Designing a minibinder against a Streptomyces thioredoxin domain-containing protein

The surface that the binder covers on this Streptomyces thioredoxin domain-containing protein is made of helices and a short connecting loop, where acidic side chains lie among hydrophobic ones. The binder has 63 residues and meets this surface with two helices. All structures and outcomes here are a structural model's predictions, plausible but untested by experiment.

Target sequence: MSDSTITPASPVVLEAWFDLQCPDCFQALDDVRALREKYGDRIDVQLRHFPLEKNKHAYAAAQAAEEAAEQGKDWPYVEALLARTADLRDRGEPVLLEVAAELGLDAEEFDTALIDGRHLLTVDADQAEGKAIKVTGTPTYVVAGERLDGGKSQEGLRARIEEIVDRLLAGDAAY

Starting binder sequence: VSEEALEELRALFRAVLEEMQERYMRRLREGRGSREEIRRDFREAAASLRERYRREKRAVRAQ

Predicted structure:
Amino acid sequence: MSDSTITPASPVVLEAWFDLQCPDCFQALDDVRALREKYGDRIDVQLRHFPLEKNKHAYAAAQAAEEAAEQGKDWPYVEALLARTADLRDRGEPVLLEVAAELGLDAEEFDTALIDGRHLLTVDADQAEGKAIKVTGTPTYVVAGERLDGGKSQEGLRARIEEIVDRLLAGDAAY
Amino acid sequence: VSEEALEELRALFRAVLEEMQERYMRRLREGRGSREEIRRDFREAAASLRERYRREKRAVRAQ
């Protein structure tokens, strides 16, 4: 073995397709936390945006989460915002700015980011991909090409995710 | 007064962004031109909007 460079094993990517105005996605945070606790660095839970048409402020919330990610606080922002879905529904954009301020983000840059469209293409690309892979509700998870729909019920989803992740980490190429 | 002017400025720029988003979505739906060209045009418009908004904010604050 002349090549002594060993690439670290890549984490298993779990896509979490969320609408940030959706109360069911707030409920899903318990599963996200449990999965991160169980797998640590062996799992990478990635937020994918799927703002639902019925949720008036979801598209703006997705853009706000992208700015929070640029400033280094992606999941803290997502979690704080999801704890306020009723407030977001009722008050809209002020809630996005309040959450940013509570997390100590750069308020001036955050304000500009919500008005200049810099994250719109990222959110649009996510939504288009979600539609192409038949995401129809939130939360929806994607891991190893399998779509796990939680839009009606989240029962059993974490167990199924764990089953898939465990097989991938054991090197089962059949997944 | 200055706070009122800043709020009015933000509302105007929000409306401009909404029009930009509608135009972007319409171009994608109609299918004229390549997707990459449409995305590039939007990115350029967004960068321009960012610079204009920052400039106009500074001008309002200097009053």

Every substitution is in the binder. Each variant is made from, and compared with, the best design so far, called the current lead.

Problem: What happens when the starting design takes Y24N in helix 1 together with R50Q in helix 2?

Solution: The pair is predicted to be severely damaging. In the starting design, Y24 lies against the target's L120, L121 and D124 and hydrogen bonds to D124, while R50 forms a salt bridge with the target's D116. The variant cannot be placed on the target with confidence, so its contacts are unknown. Losing an aromatic ring, a positive charge or both could be responsible. The starting design remains the current lead.

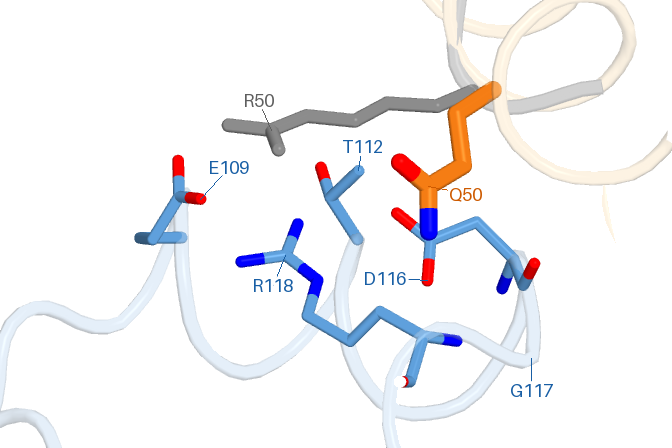
R50Q near target D116 and R118, with the variant laid onto the earlier design's pose, the old side chain gray, the new one orange and target residues blue. These views use one predicted model apiece and draw its polar contacts as dashes; only those that persist from model to model count as bonds in the text.

Problem: How does M25F, in helix 1, affect the design?

Solution: It is expected to enhance affinity. Methionine only grazes the target's D124, whereas phenylalanine rests against both D124 and Y59. A broad, rigid ring probably covers this patch better than a flexible chain. The binder's F42 also gains contact with target G117, and its Y53 packs against target D111. This variant becomes the current lead.

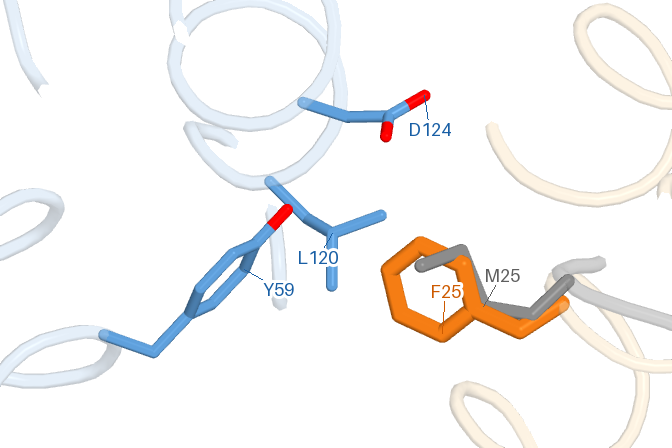
M25F with target Y59, L120 and D124.

Problem: What does F25N do at the same position?

Solution: A large drop in affinity is predicted. Asparagine keeps no stable contact with the target, giving up the ring's packing on Y59 and D124, and the binder's F42 loses target G117. Methionine also makes little contact here, so asparagine's polarity and poor fit to helices may add to the cost. F25 stays.

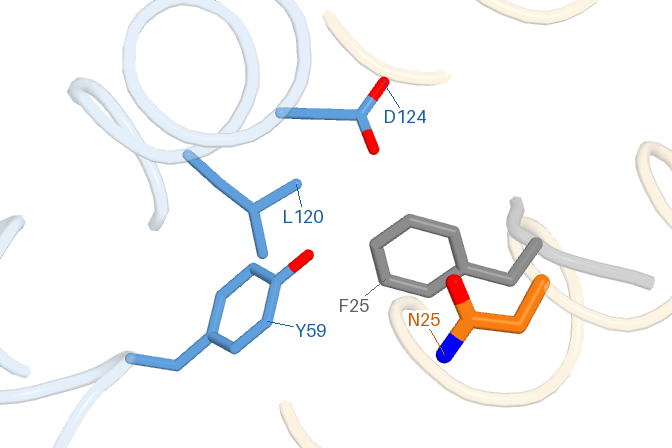
F25N with target Y59, L120 and D124.

Problem: What follows from R61V, near the end of helix 2?

Solution: The substitution is predicted to be tolerated. Valine cannot replace arginine's salt bridge with the target's E108, and the binder's K57 loses its hydrogen bond to target T112. A salt bridge near a helix end is probably exposed to water, which would limit its worth. With no gain, the current lead keeps R61.

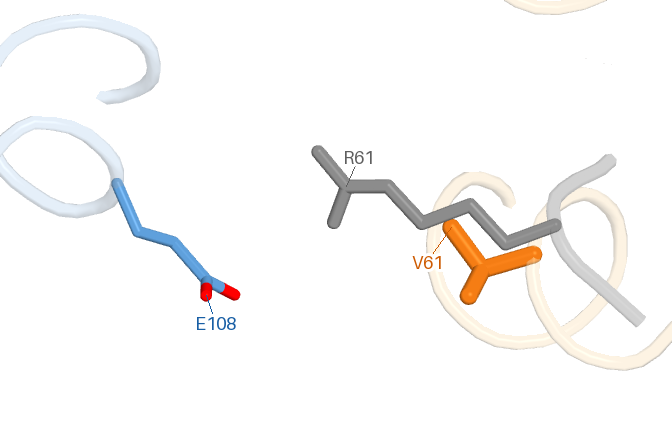
R61V with target E108.

Problem: How does the design respond to Y53A in helix 2?

Solution: Affinity is expected to fall sharply. Tyrosine hydrogen bonds to the target's D111 and lies across D111, T112 and I115, while alanine only brushes T112. New contacts from the binder's R10, L17 and A46 do not compensate. Tyrosine seems to suit this mixed surface because it offers a ring for packing and a hydroxyl for the carboxylate. Y53 is retained.

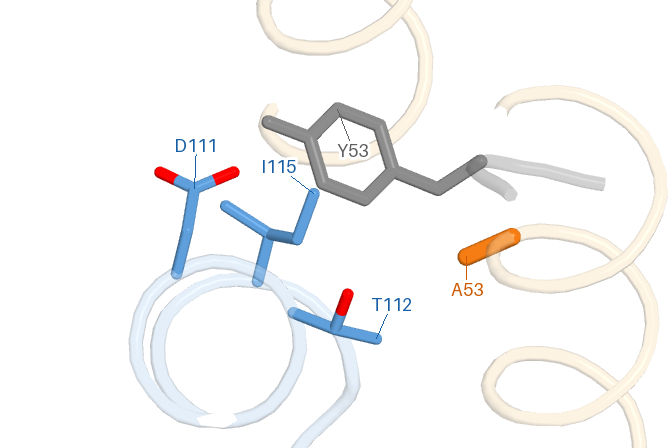
Y53A with target D111, T112 and I115.

Problem: What is the effect of R50F, in helix 2?

Solution: This is predicted to be highly damaging. In the current lead, arginine lies against the target's D116 and pairs with its charge, despite the like charge of target R118 nearby. With phenylalanine, the model finds no reliable binding position, so any explanation is tentative. Both replacements tried here remove a long, positive side chain, which this polar spot may need. R50 is kept.

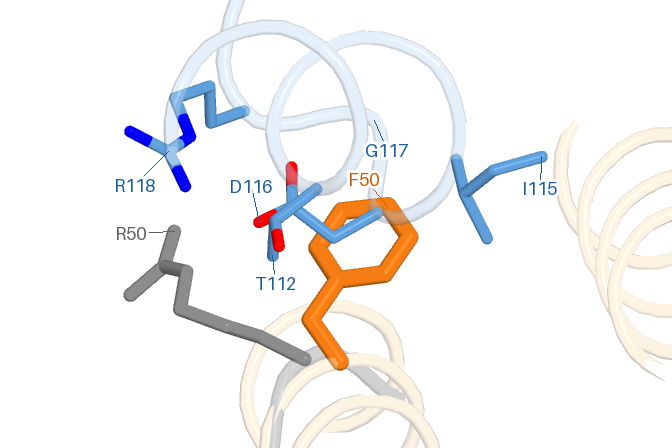
R50F near target I115, D116 and R118, with the variant laid onto the earlier design's pose.

Problem: What comes of Y24W, in helix 1?

Solution: Tryptophan is expected to reduce affinity greatly. It still packs against the target's L120 and L121, but loses both the packing and the hydrogen bond that tyrosine makes with D124. An aromatic ring alone is apparently not enough, and tyrosine's shape and hydroxyl position probably matter. The current lead keeps Y24.

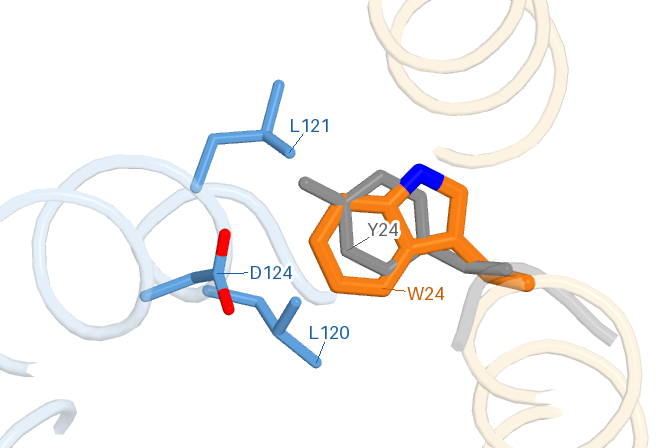
Y24W with target L120, L121 and D124.

Problem: How does A46S, in helix 2, fare?

Solution: It is predicted to be advantageous. Alanine makes only glancing contact with the target's D116 and G117. Serine hydrogen bonds to the backbone of D116 and R118, where the helix runs into the loop. Its hydroxyl probably satisfies exposed backbone groups while adding very little bulk. The variant becomes the current lead, with F25 and S46.

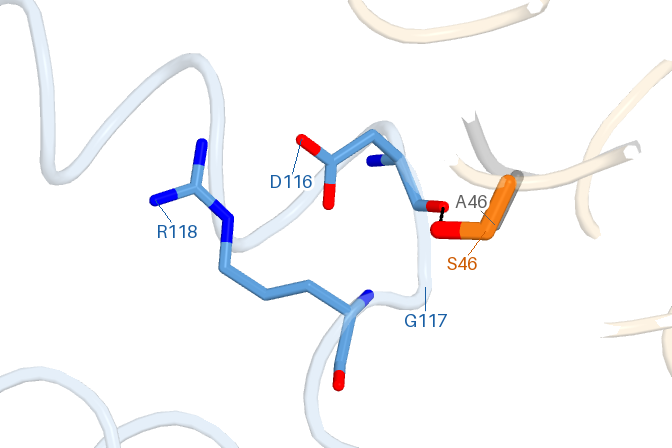
A46S with target D116, G117 and R118.

Problem: What happens when L17R and L28K are made together in helix 1?

Solution: Together they are expected to enhance affinity. L17 packs against the target's I115 and G117. R17 keeps the I115 contact and adds a salt bridge to E93 and a hydrogen bond to the backbone of L114. L28 hardly reaches the target's D124, whereas K28 forms a salt bridge with it.

Elsewhere, the binder's L49 gains target I115, its R10 lets go of E93 and I115, and its S46 loses the bond to R118. Added positive charge plausibly suits this acidic surface, though neither substitution can be credited alone. Both pass into the current lead.

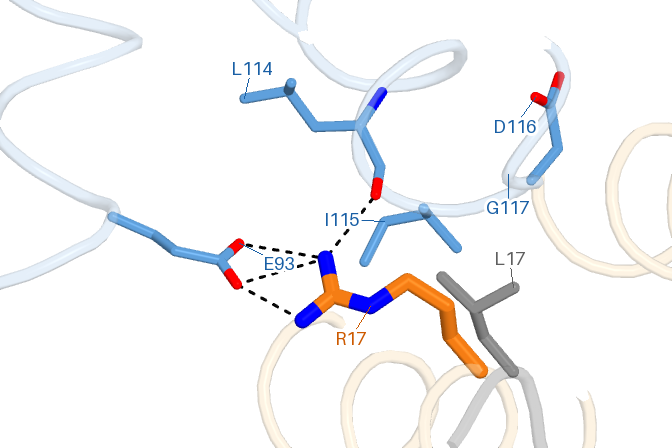
L17R with target E93, L114 and I115.

Problem: What does L49I do in helix 2?

Solution: Predicted affinity is essentially unchanged. Isoleucine lies against the target's I115 and D116 just as leucine does, suggesting that this spot accepts either branching pattern in a hydrophobic side chain of this size. L49 stays.

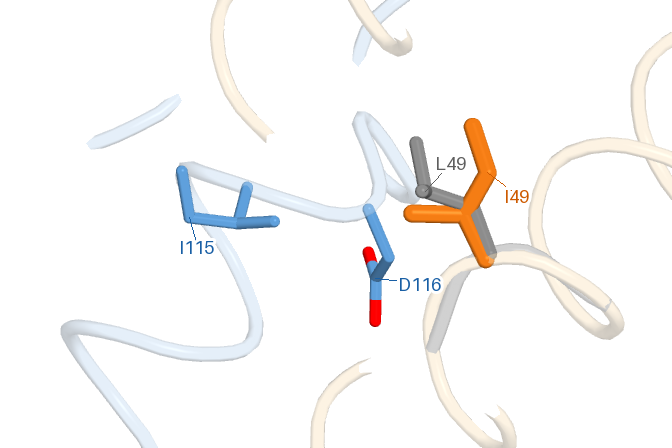
L49I with target I115 and D116.

Problem: How does K28R, in helix 1, compare with the current lead?

Solution: The exchange is predicted to be neutral. Arginine preserves the salt bridge with the target's D124 and adds some packing against it. Either long, positive side chain appears to serve, and K28 is retained.

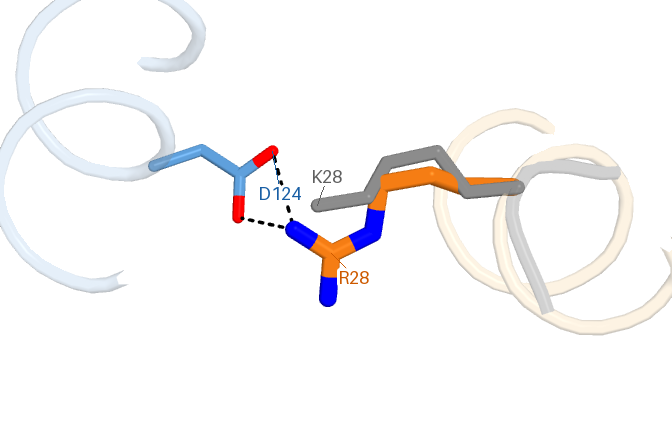
K28R with target D124.

Problem: What results from combining R17D in helix 1 with R54D in helix 2?

Solution: The combination is expected to reduce affinity. D17 still touches the target's I115 but loses arginine's salt bridge to E93 and its bond to the L114 backbone. D54 gives up the salt bridge with target E109 and only skims T112. The binder's R10 picks up E93, D111 and I115, while its F13, L49 and Y53 lose some packing. Reversing two positive charges against an acidic surface is a likely cause, but their shares cannot be separated. Both arginines stay.

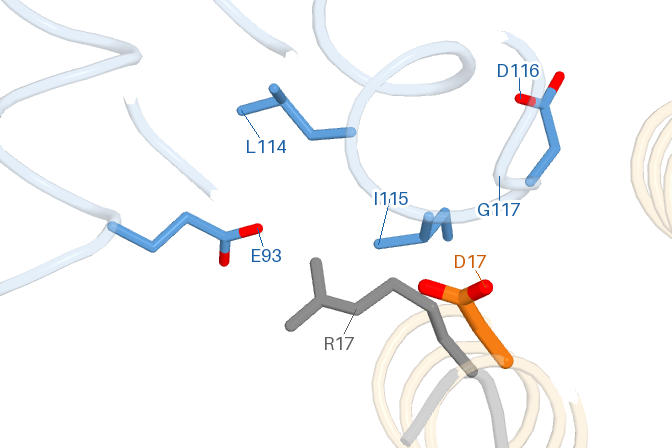
R17D with target E93, L114 and I115.

Problem: What is the outcome of K57R, in helix 2?

Solution: It is predicted to be tolerated. Like lysine, arginine forms salt bridges with the target's E108 and D111 and a hydrogen bond with T112, and it also leans against E108. The shared charge and reach probably explain the similar result. The current lead keeps K57.

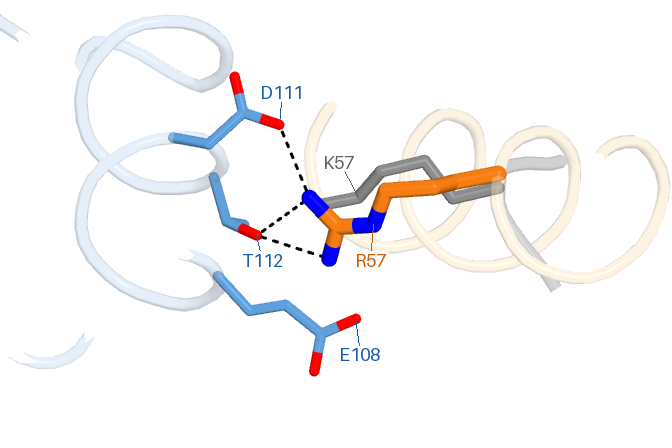
K57R with target E108, D111 and T112.

Problem: How does the binder fare with R39H in helix 2?

Solution: No real shift in affinity is expected. Both arginine and histidine rest against the target's L121. That contact seems to depend on side-chain surface more than on charge, as expected for a leucine partner. R39 remains.

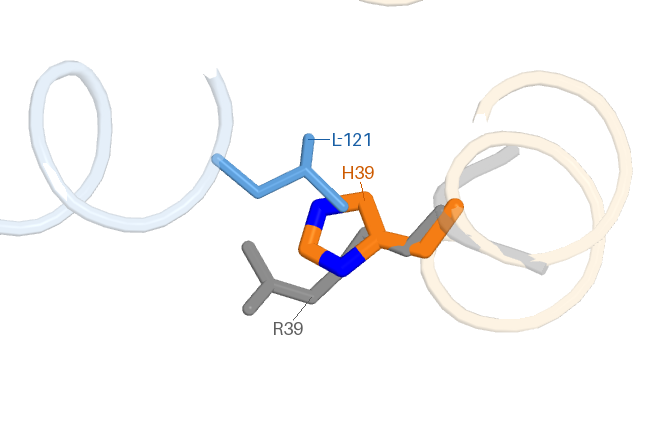
R39H with target L121.

Problem: What do R14E and Q21R do together in helix 1?

Solution: The pair is predicted to be tolerated. Position 14 trades a salt bridge with the target's E93 for a like charge beside it, while R21 packs against target L120 as glutamine does. The binder's R10 regains E93 and I115, which may offset the repulsion, and the new arginine may help too. Neither substitution is carried forward.

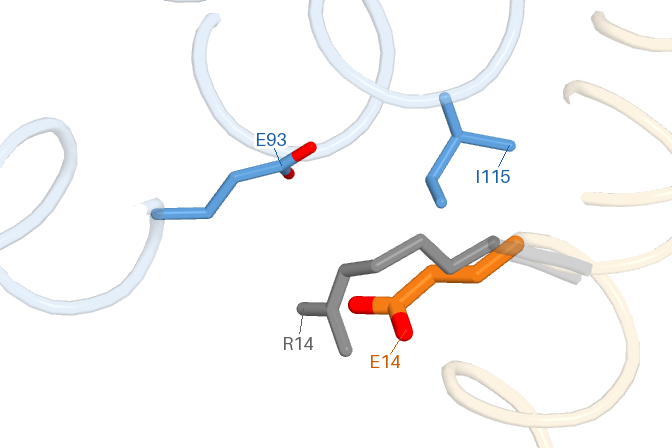
R14E with target E93 and I115.

Problem: What does R14N do on its own?

Solution: Affinity is expected to stay about level. Asparagine leaves the target's E93 and lies against I115. The binder's R17 also loses its E93 salt bridge, and F13 and L49 lose I115, but R10 takes up both target residues and packs against D111. The arginines of helix 1 appear able to stand in for one another at E93. R14 is kept.

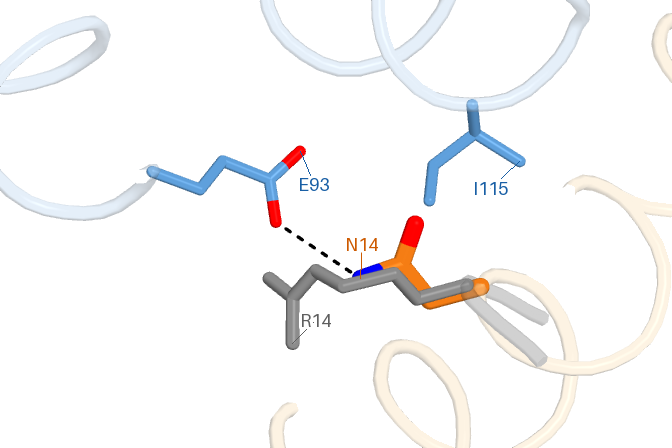
R14N with target E93 and I115.

Problem: What effect does R61Y have at the end of helix 2?

Solution: It is predicted to make little difference. Tyrosine replaces the salt bridge to the target's E108 with a hydrogen bond. Since valine is also accepted with no steady contact, this position probably contributes little. The current lead is unchanged.

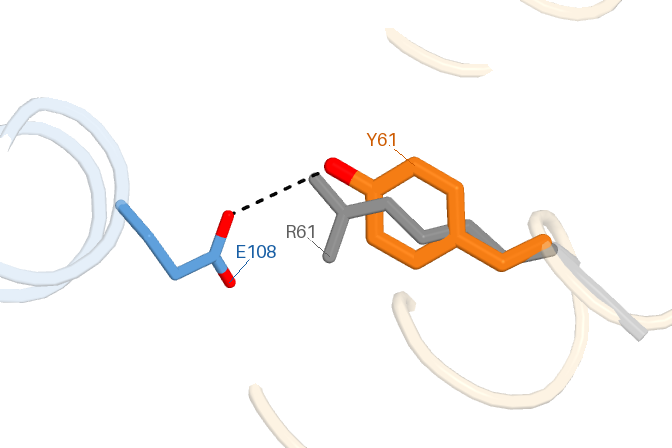
R61Y with target E108.

Problem: How does Q21D, in helix 1, affect the design?

Solution: The substitution is predicted to be tolerated. The shorter aspartate scarcely reaches the target's L120, which glutamine packs against. The binder's R17 swaps its E93 salt bridge for a hydrogen bond to target Q63, R10 takes over E93 and touches I115, and F13 loses I115. The packing at position 21 seems dispensable, although these shifts may mask a cost. Q21 stays.

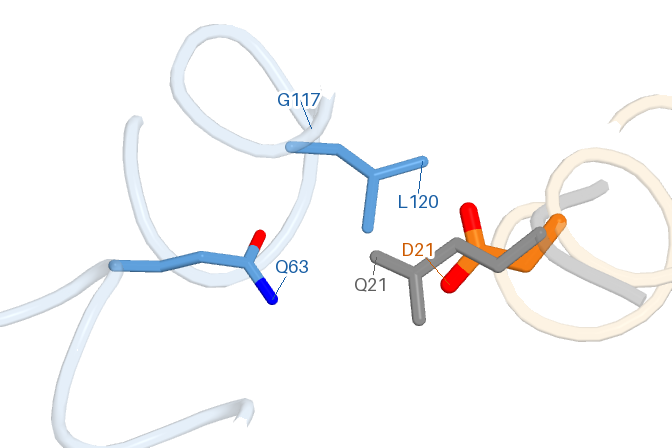
Q21D with target Q63, G117 and L120.

The best design overall carries L17R, M25F, L28K and A46S. Its interface is modelled with confidence, and it is predicted to be a large improvement on the starting design.

Final binder sequence: VSEEALEELRALFRAVREEMQERYFRRKREGRGSREEIRRDFREASASLRERYRREKRAVRAQ

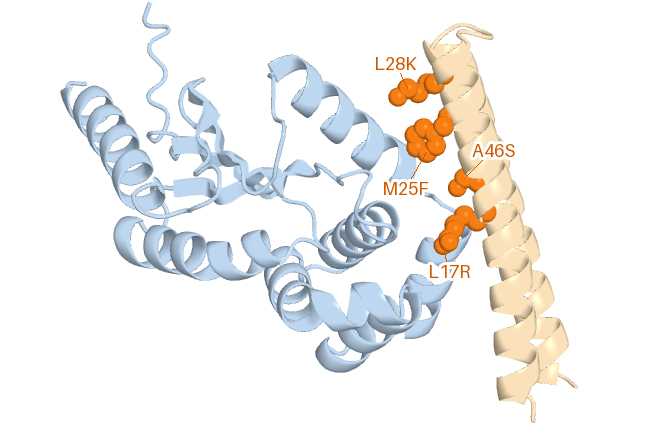
The whole final complex, with the target pale blue, the binder pale orange and side chains that differ from the start as orange spheres.

The predictions favor a binder built around aromatic side chains: tyrosine at 24 against the target's L120, L121 and D124, phenylalanine at 25 against Y59, L120 and D124, and tyrosine at 53 across D111, T112 and I115. They also favor serine at 46, bonded to the target's D116 backbone, and arginine at 50 beside D116, although that arginine's salt bridge is absent from the final model. Positive side chains at 17 and 28, facing the target's E93 and D124, are favored as a pair.

Binder positions 28 and 57 accept lysine or arginine, 49 accepts leucine or isoleucine, and 14, 21, 39 and 61 look more permissive. The predictions argue against tryptophan at 24, asparagine at 25, alanine at 53, phenylalanine at 50, the pairing of N24 with Q50, and aspartates at 17 and 54 together.